The target is an outer membrane protein beta-barrel domain-containing protein from Prolixibacteraceae.

Target sequence: MAKLFSFILILIPSFIYAQKSPTYLSLEAGGNGLVASVNYGRPIYTGYRYKLIFQAGLGWPPKVASSTSAFNIPTQFTCNFGQKDFFFEAGVGTSLLFNTRMNETIQSNELYISPVIGFRHESNNWFGRVFLCPLFHVTGDYLQDDVTRDFIKFGAAIGAIL

Starting binder sequence: LKILKIIILVHASAILAIVEALRNQVRRRRESGGETPEDEEEEEELEEMIRIFRAIIEATEELN

This is the structural model for those sequences.
């Protein structure tokens, strides 16, 4: 596990470092980041009337009665239709929730997938998003299904374009 | 490993589906006579992305 995780951690920054497109950093409330998240994103392709954006982050899941949730890793891929200032977003996302019940190891993982539909506004150095992303449980031990469904159908974010 | 495969496949499959739809839209525009030289380049770039993401999906499905 540690060697595979380290390999992935090295590959991701190396791939991103070789690209010369803008970088998106955002704070997100709700959405597939659950309660709150910090997200890193980049356009993977920019066409005349659209752009394809991938983002990933680190989120803070809600606390539930019988477990301690440590964090989640939200990801989204969206196609953003529009020009310059305003975009309609459509895409997909996941949320990988890590649960901790013991003192050192993550005991279980839950994976959710979601469609994403929303609106994005970009300014010179900042952007905002509002979006709907219902979450559907795919695999892993059930732990937070009812709480996640109750909290996560809408997301909002503000971020910087670097 | 199983969870990582699912994450990769979900995103790569969605990207592939969207890029294929966009490539077909560009192709239809070019057939209608309303395209620019940028449309030809766009179609070629989308086809390259299709090849890349198909390869990613195939490689990921072979992981065990």
């Amino acid at each position: 596990m540690a060697k595979l995780f380290s390999f992935i951690l090295i590959l991701i920054p190396s791939f991103i470092y070789a690209q010369k497109s803008p970088t998106y950093l955002s704070l997100e409330a709700g959405g597939n980041g659950l309660v709150a998240s910090v997200n890193y994103g980049r356009p993977i392709y920019t066409g005349y009337r659209y752009k394809l954006i991938f983002q990933a982050g680190l989120g803070w899941p809600p606390k539930v009665a019988s477990s301690t949730s440590a964090f989640n890793i939200p990801t989204q891929f969206t196609c953003n239709f529009g020009q310059k200032d305003f975009f309609f977003e459509a895409g997909v996302g996941t949320s990988l929730l890590f649960n901790t019940r013991m003192n050192e190891t993550i005991q279980s993982n839950e994976l959710y997938i979601s469609p994403v539909i929303g609106f994005r506004h970009e300014s010179n150095n900042w952007f905002g998003r509002v979006f709907l992303c219902p979450l559907f449980h795919v695999t892993g031990d059930y732990l937070q299904d009812d709480v996640t469904r109750d909290f996560i159908k809408f997301g909002a974010a503000i971020g910087a374009i670097l | 490993l199983k969870i990582l495969k699912i994450i990769i496949l979900v995103h790569a499959s969605a990207i592939l589906a969207i890029v294929e739809a966009l490539r077909n839209q560009v192709r239809r525009r070019r057939e209608s006579g309303g395209e620019t030289p940028e449309d030809e380049e766009e179609e070629e770039e989308l086809e390259e992305m299709i090849r890349i993401f198909r390869a990613i999906i195939e490689a990921t499905e072979e992981l065990n």

All structures and binding effects described here are predictions, not measurements.

The first step makes four swaps in the binder: I to S at position 3, I to T at 6, I to W at 18 and E to V at 45. The variant is probably a looser binder than the parent sequence, here the starting design, and cannot be placed reliably on the target. The original first-helix isoleucines touch target L96, N109, L111, F77 and C79, while second-helix E45 hydrogen-bonds to target Y45. Any of these disturbances could be responsible.

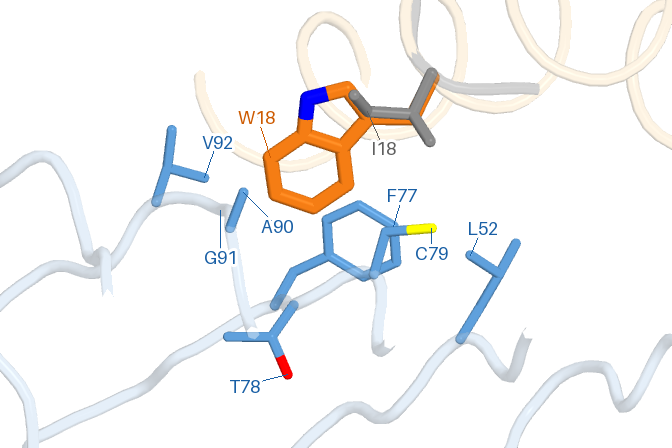
I to W at position 18, laid onto the parent's pose near target L52, F77 and C79, with the old side chain gray, the new one orange and target residues blue. Throughout, dashed lines are the polar contacts of just the one model drawn; a bond that most other predictions lack is treated as absent in the text.

The next step swaps I to Q at position 3. Set against the parent sequence, this variant is predicted to be a much stronger binder. The isoleucine lies against target L96, N109 and L111. Glutamine keeps both leucine contacts and adds a hydrogen bond to target T139, suggesting that this spot suits a nonpolar stem with a polar tip. Q3 is carried forward.

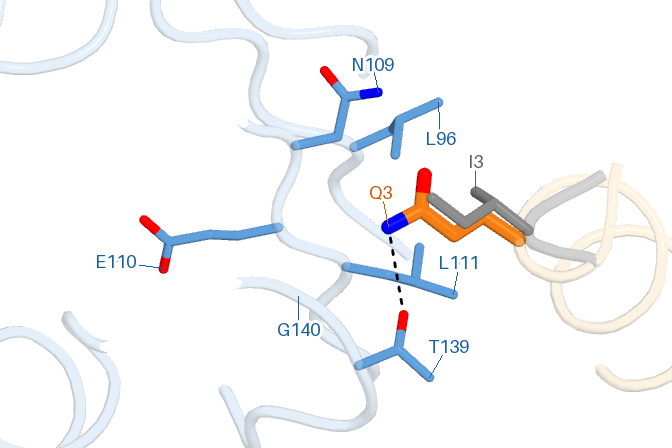
I to Q at position 3, with target L96, N109, L111 and T139.

With K to S at position 2 and Q to L at 3, the predicted hold on the target is looser than the parent's. Neither residue at position 2 makes steady contact. L3 touches target L111 and T139 but gives up target L96 and cannot form the hydrogen bond, which makes it the likelier cause.

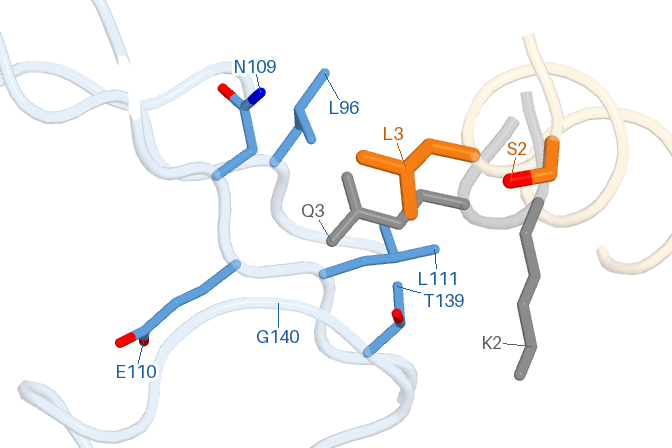
Q to L at position 3, from the variant also carrying K to S at 2, with target L96, L111 and T139.

Following H to F at position 11, I to K at 18, L to V at 22 and M to Y at 49, the complex shows severely impaired predicted binding and no dependable pose. Phenylalanine cannot reproduce binder H11's hydrogen bond to target T75, and lysine brings a charge to the nonpolar patch of target L52, F77 and C79. Both are plausible liabilities, though the other swaps also alter contacting residues.

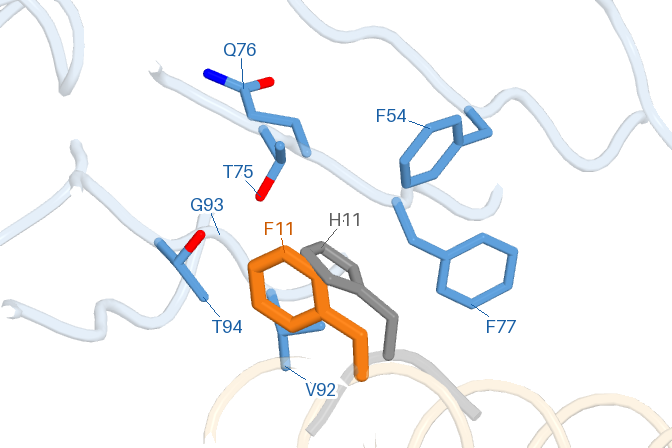
H to F at position 11, laid onto the parent's pose near target F54, T75 and Q76.

Another step combines Q to L at position 3, V to S at 10, H to M at 11 and I to Y at 15. The model suggests that these greatly loosen binding, and it settles on no clear arrangement. The side chains that hydrogen-bond to target T139 and T75 are gone, and the aliphatic residues facing target V92, I44 and F77 become more polar or bulkier. Their individual effects cannot be separated.

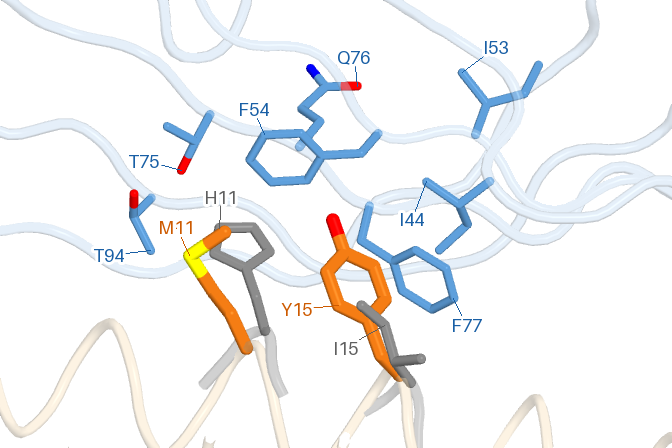
H to M at position 11 and I to Y at 15, laid onto the parent's pose near target I44, T75 and F77.

Swapping L to F at position 46, in the second helix, probably leaves binding looser than in the parent sequence. Both side chains rest against target Y45. The ring gains no new partner, and the contacts do not explain the decline.

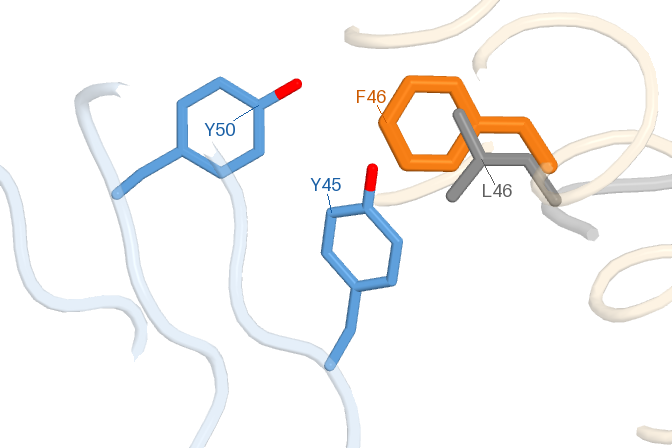
L to F at position 46, with target Y45 and Y50.

The variant with I to V at position 18 and E to R at 41 is expected to be a stronger binder than its parent. V18 keeps the contacts with target L52, F77 and C79, while position 41 has no steady partner before or after. Elsewhere, binder Q3 gains a hydrogen bond to the backbone of target N109. The smaller valine may let the helix seat better, but neither swap is tested alone. Both are carried forward.

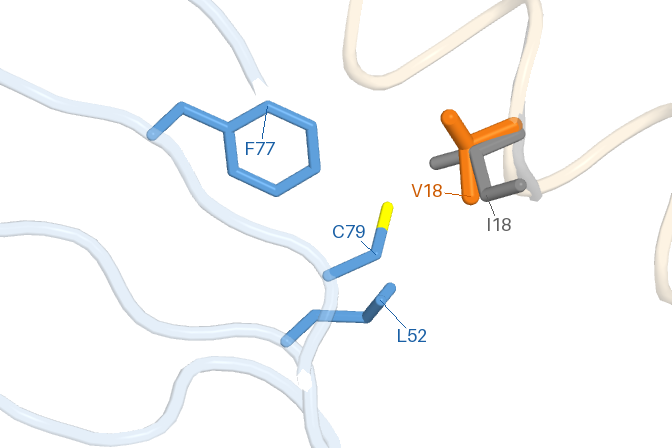
I to V at position 18, with target L52, F77 and C79.

After I to L at position 15, the binder's computed hold is looser than that of the parent sequence. Leucine still meets target I44 and F77, but binder V18 loses target L52 while binder H11 picks up target T94. The different branching may nudge the helix out of its preferred fit.

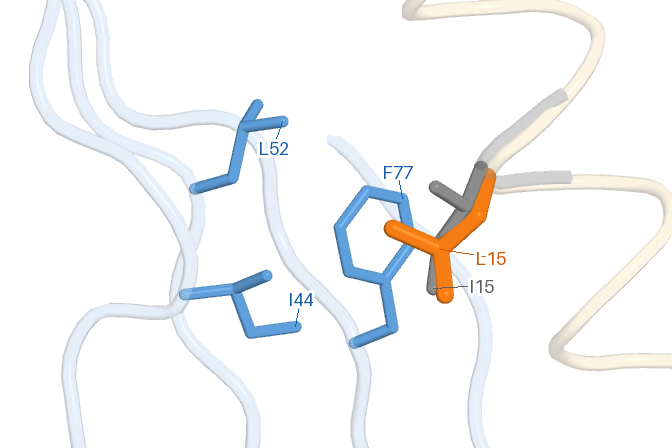
I to L at position 15, with target I44, L52 and F77.

Following L to R at position 4, the complex shows impaired binding in the prediction. The binder's L4 touches the target's own L4, whereas arginine finds no lasting partner, and binder I6 also loses target V138. A nonpolar side chain seems better suited to this end of the helix.

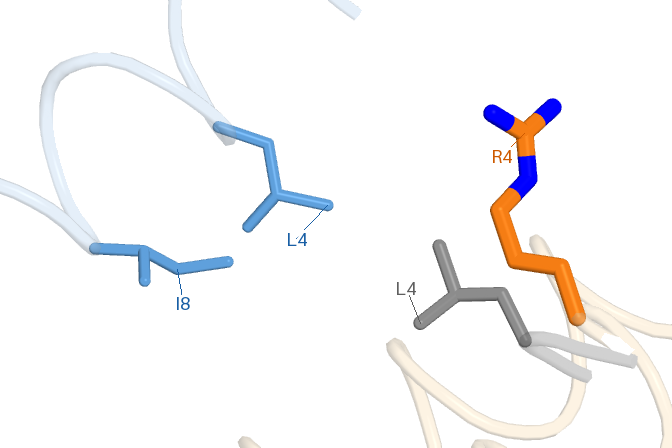
L to R at position 4, with target L4 and I8.

The next step swaps I to F at position 6, I to S at 7, H to D at 11 and I to M at 15. The modeled complex suggests essentially no change in binding, so the parent sequence stays. The pose shifts, and binder Q3 loses its hydrogen bonds to target N109 and T139. However, S7 trades nonpolar contacts for a hydrogen bond to target T94, D11 preserves the bond to target T75, and F6 and M15 still reach target L111 and F77, respectively. Gains and losses may cancel.

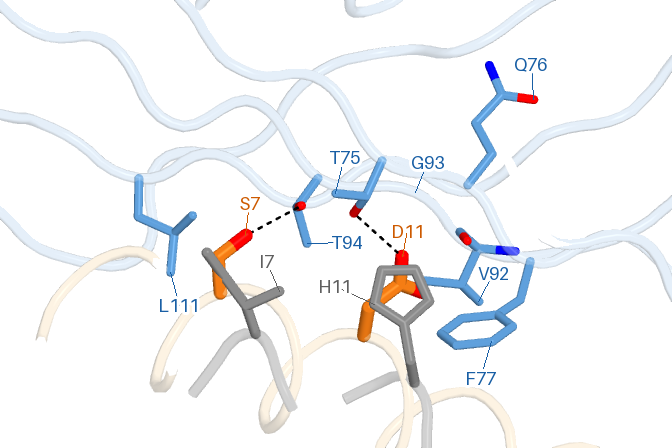
H to D at position 11 and I to S at 7, with target T75, F77, T94 and L111.

Swapping L to S at position 1, V to T at 19, L to H at 46 and F to M at 53 probably makes binding tighter than in the parent sequence. H46 keeps the contact with target Y45 and adds a hydrogen bond to target Y50. S1 leaves target L4 and only grazes target K3, position 19 still just brushes target L52, and position 53 stays out of steady contact. The histidine is the most plausible contributor, though it is not isolated. All four swaps are carried forward.

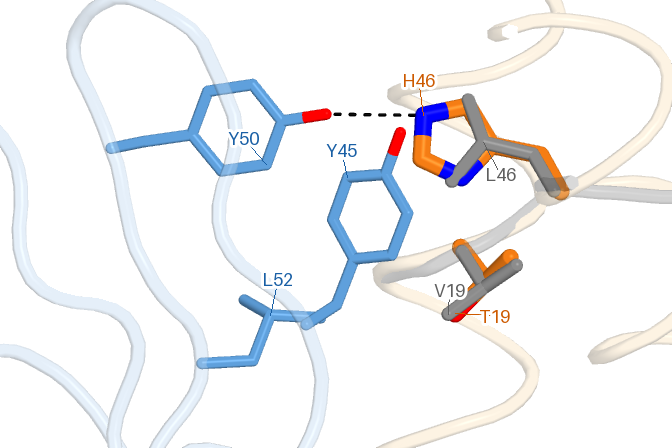
L to H at position 46 and V to T at 19, with target Y45, Y50 and L52.

The variant with E to D at position 47 and I to Q at 52 is predicted to be a weaker binder than its parent. Neither position touches the target consistently before or after, so contacts offer no explanation. One possibility is a less stable second helix, since aspartate favors helices less than glutamate does.

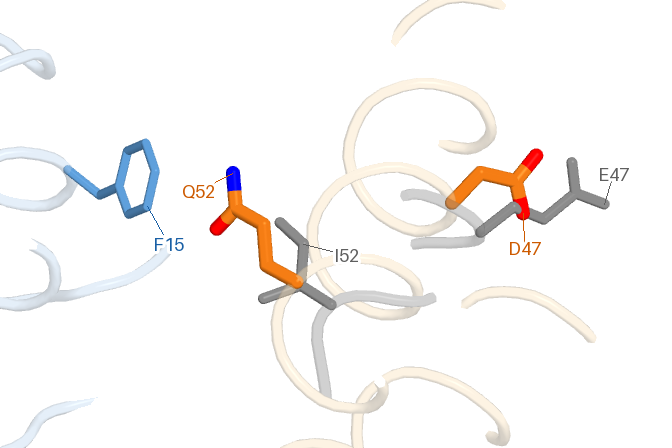
I to Q at position 52 and E to D at 47, with target F15.

With S to L at position 1, H to K at 11, L to I at 22 and E to P at 35, the predicted hold is far looser than the parent's, and the binder's placement becomes uncertain. Lysine puts a long, charged chain where histidine fits against target F54, T75 and Q76. That is a reasonable suspect, but altered branching beside target Y50 and L52, or proline in the binder's loop, could also matter.

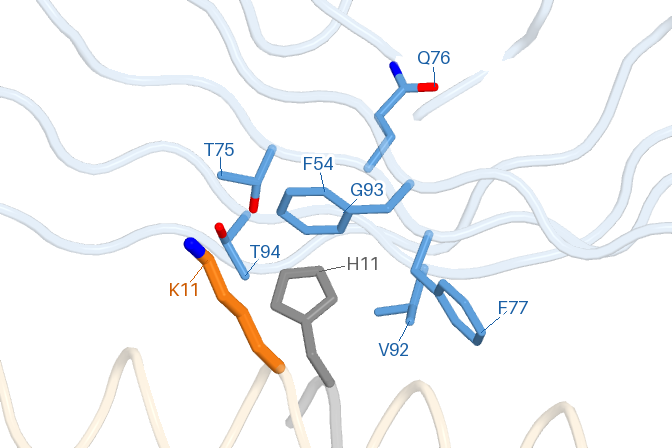
H to K at position 11, with target F54, T75 and Q76.

Following E to I at position 42 and E to V at 45, modeled binding is severely impaired, with no trustworthy pose. These binder glutamates hydrogen-bond to target Y50 and Y45, respectively, which aliphatic side chains cannot do. The tyrosines appear to need polar partners, although the individual weight of each bond is unknown.

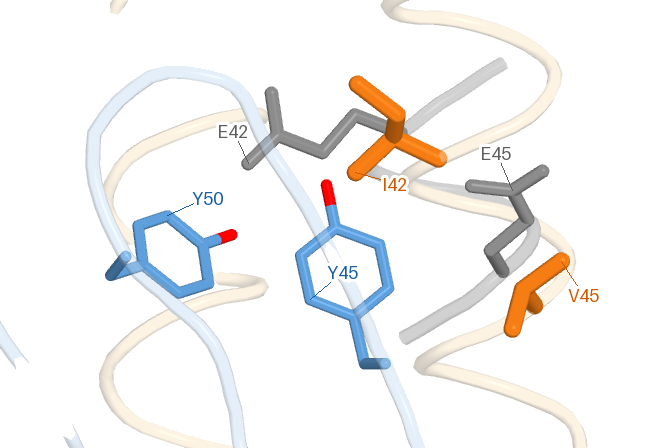
E to V at position 45 and E to I at 42, with target Y45 and Y50.

For L to Y at position 22, the modeled complex suggests looser binding than with the parent sequence. Tyrosine keeps target Y50 but exchanges target L52 for C79. Binder V18 also loses target L52, and binder E42 loses its hydrogen bond to target Y50. Binder D39 gains a salt bridge to target R49, but binder R29 approaches that same positive charge. The larger ring may disrupt the fit around it.

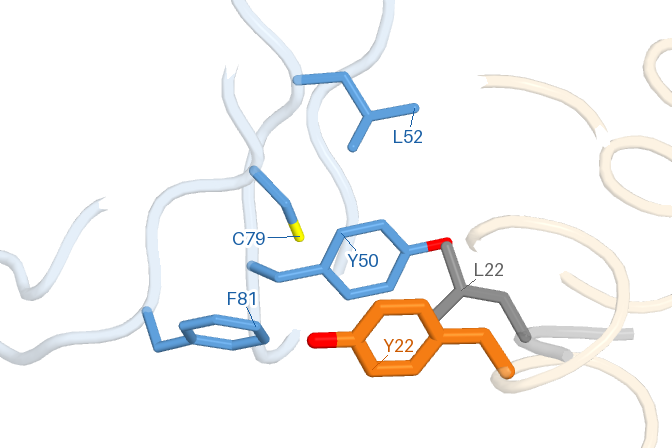
L to Y at position 22, with target Y50, L52 and C79.

Swapping L to A at position 63 leaves binding probably indistinguishable from that of the parent sequence, which is retained. Neither residue has a steady target partner, consistent with a minor role, although the pose shifts and binder L22 loses target L52.

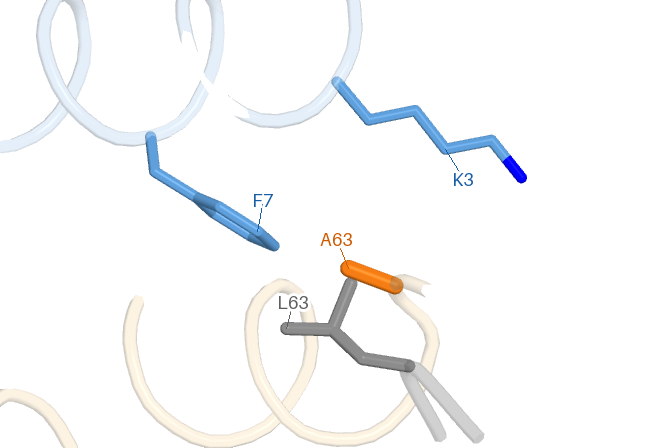
L to A at position 63, with target K3 and F7.

The best design overall carries S1, Q3, V18, T19, R41, H46 and M53. It has a confidently modeled interface and is predicted to bind far better than the starting design.

Final binder sequence: SKQLKIIILVHASAILAVTEALRNQVRRRRESGGETPEDEREEEEHEEMIRIMRAIIEATEELN

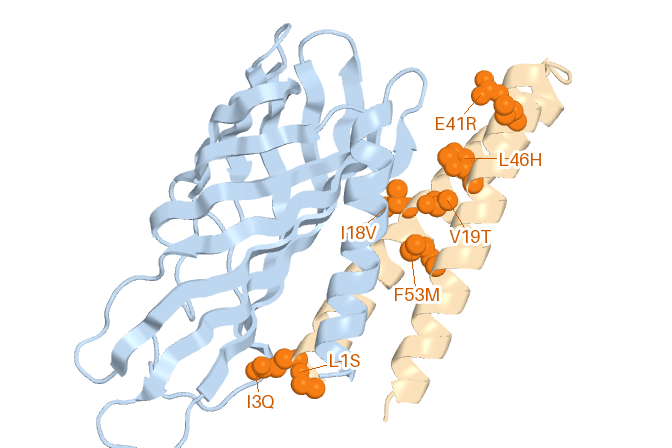
The final complex, with the target pale blue, the binder pale orange and side chains that differ from the start as orange spheres.

The predictions favor a mostly aliphatic first helix lying across the target's strands. Binder I6 and I7 cover target L111, V10 meets target V92, and A14, I15, V18 and L22 follow the patch formed by target I44, Y50, L52, F77 and C79. Binder L4 adds contact with target K3 and F7. Shape appears to matter, with isoleucine preferred to leucine at 15 and leucine to tyrosine at 22.

Polar side chains complete this face. The clearest preference is glutamine at binder position 3, reaching target T139 and the N109 backbone. Position 11 appears to need a hydrogen-bond partner for target T75, supplied by histidine or, in a shifted pose with other swaps, aspartate. On the second helix, the predictions favor E42, E45 and H46 as partners for target Y45 and Y50.

They disfavor arginine at binder position 4, phenylalanine at 46, and replacing both glutamates at 42 and 45 with aliphatic residues. F, M or K at 11 and W or K at 18 also warrant caution, though these appear only alongside other swaps.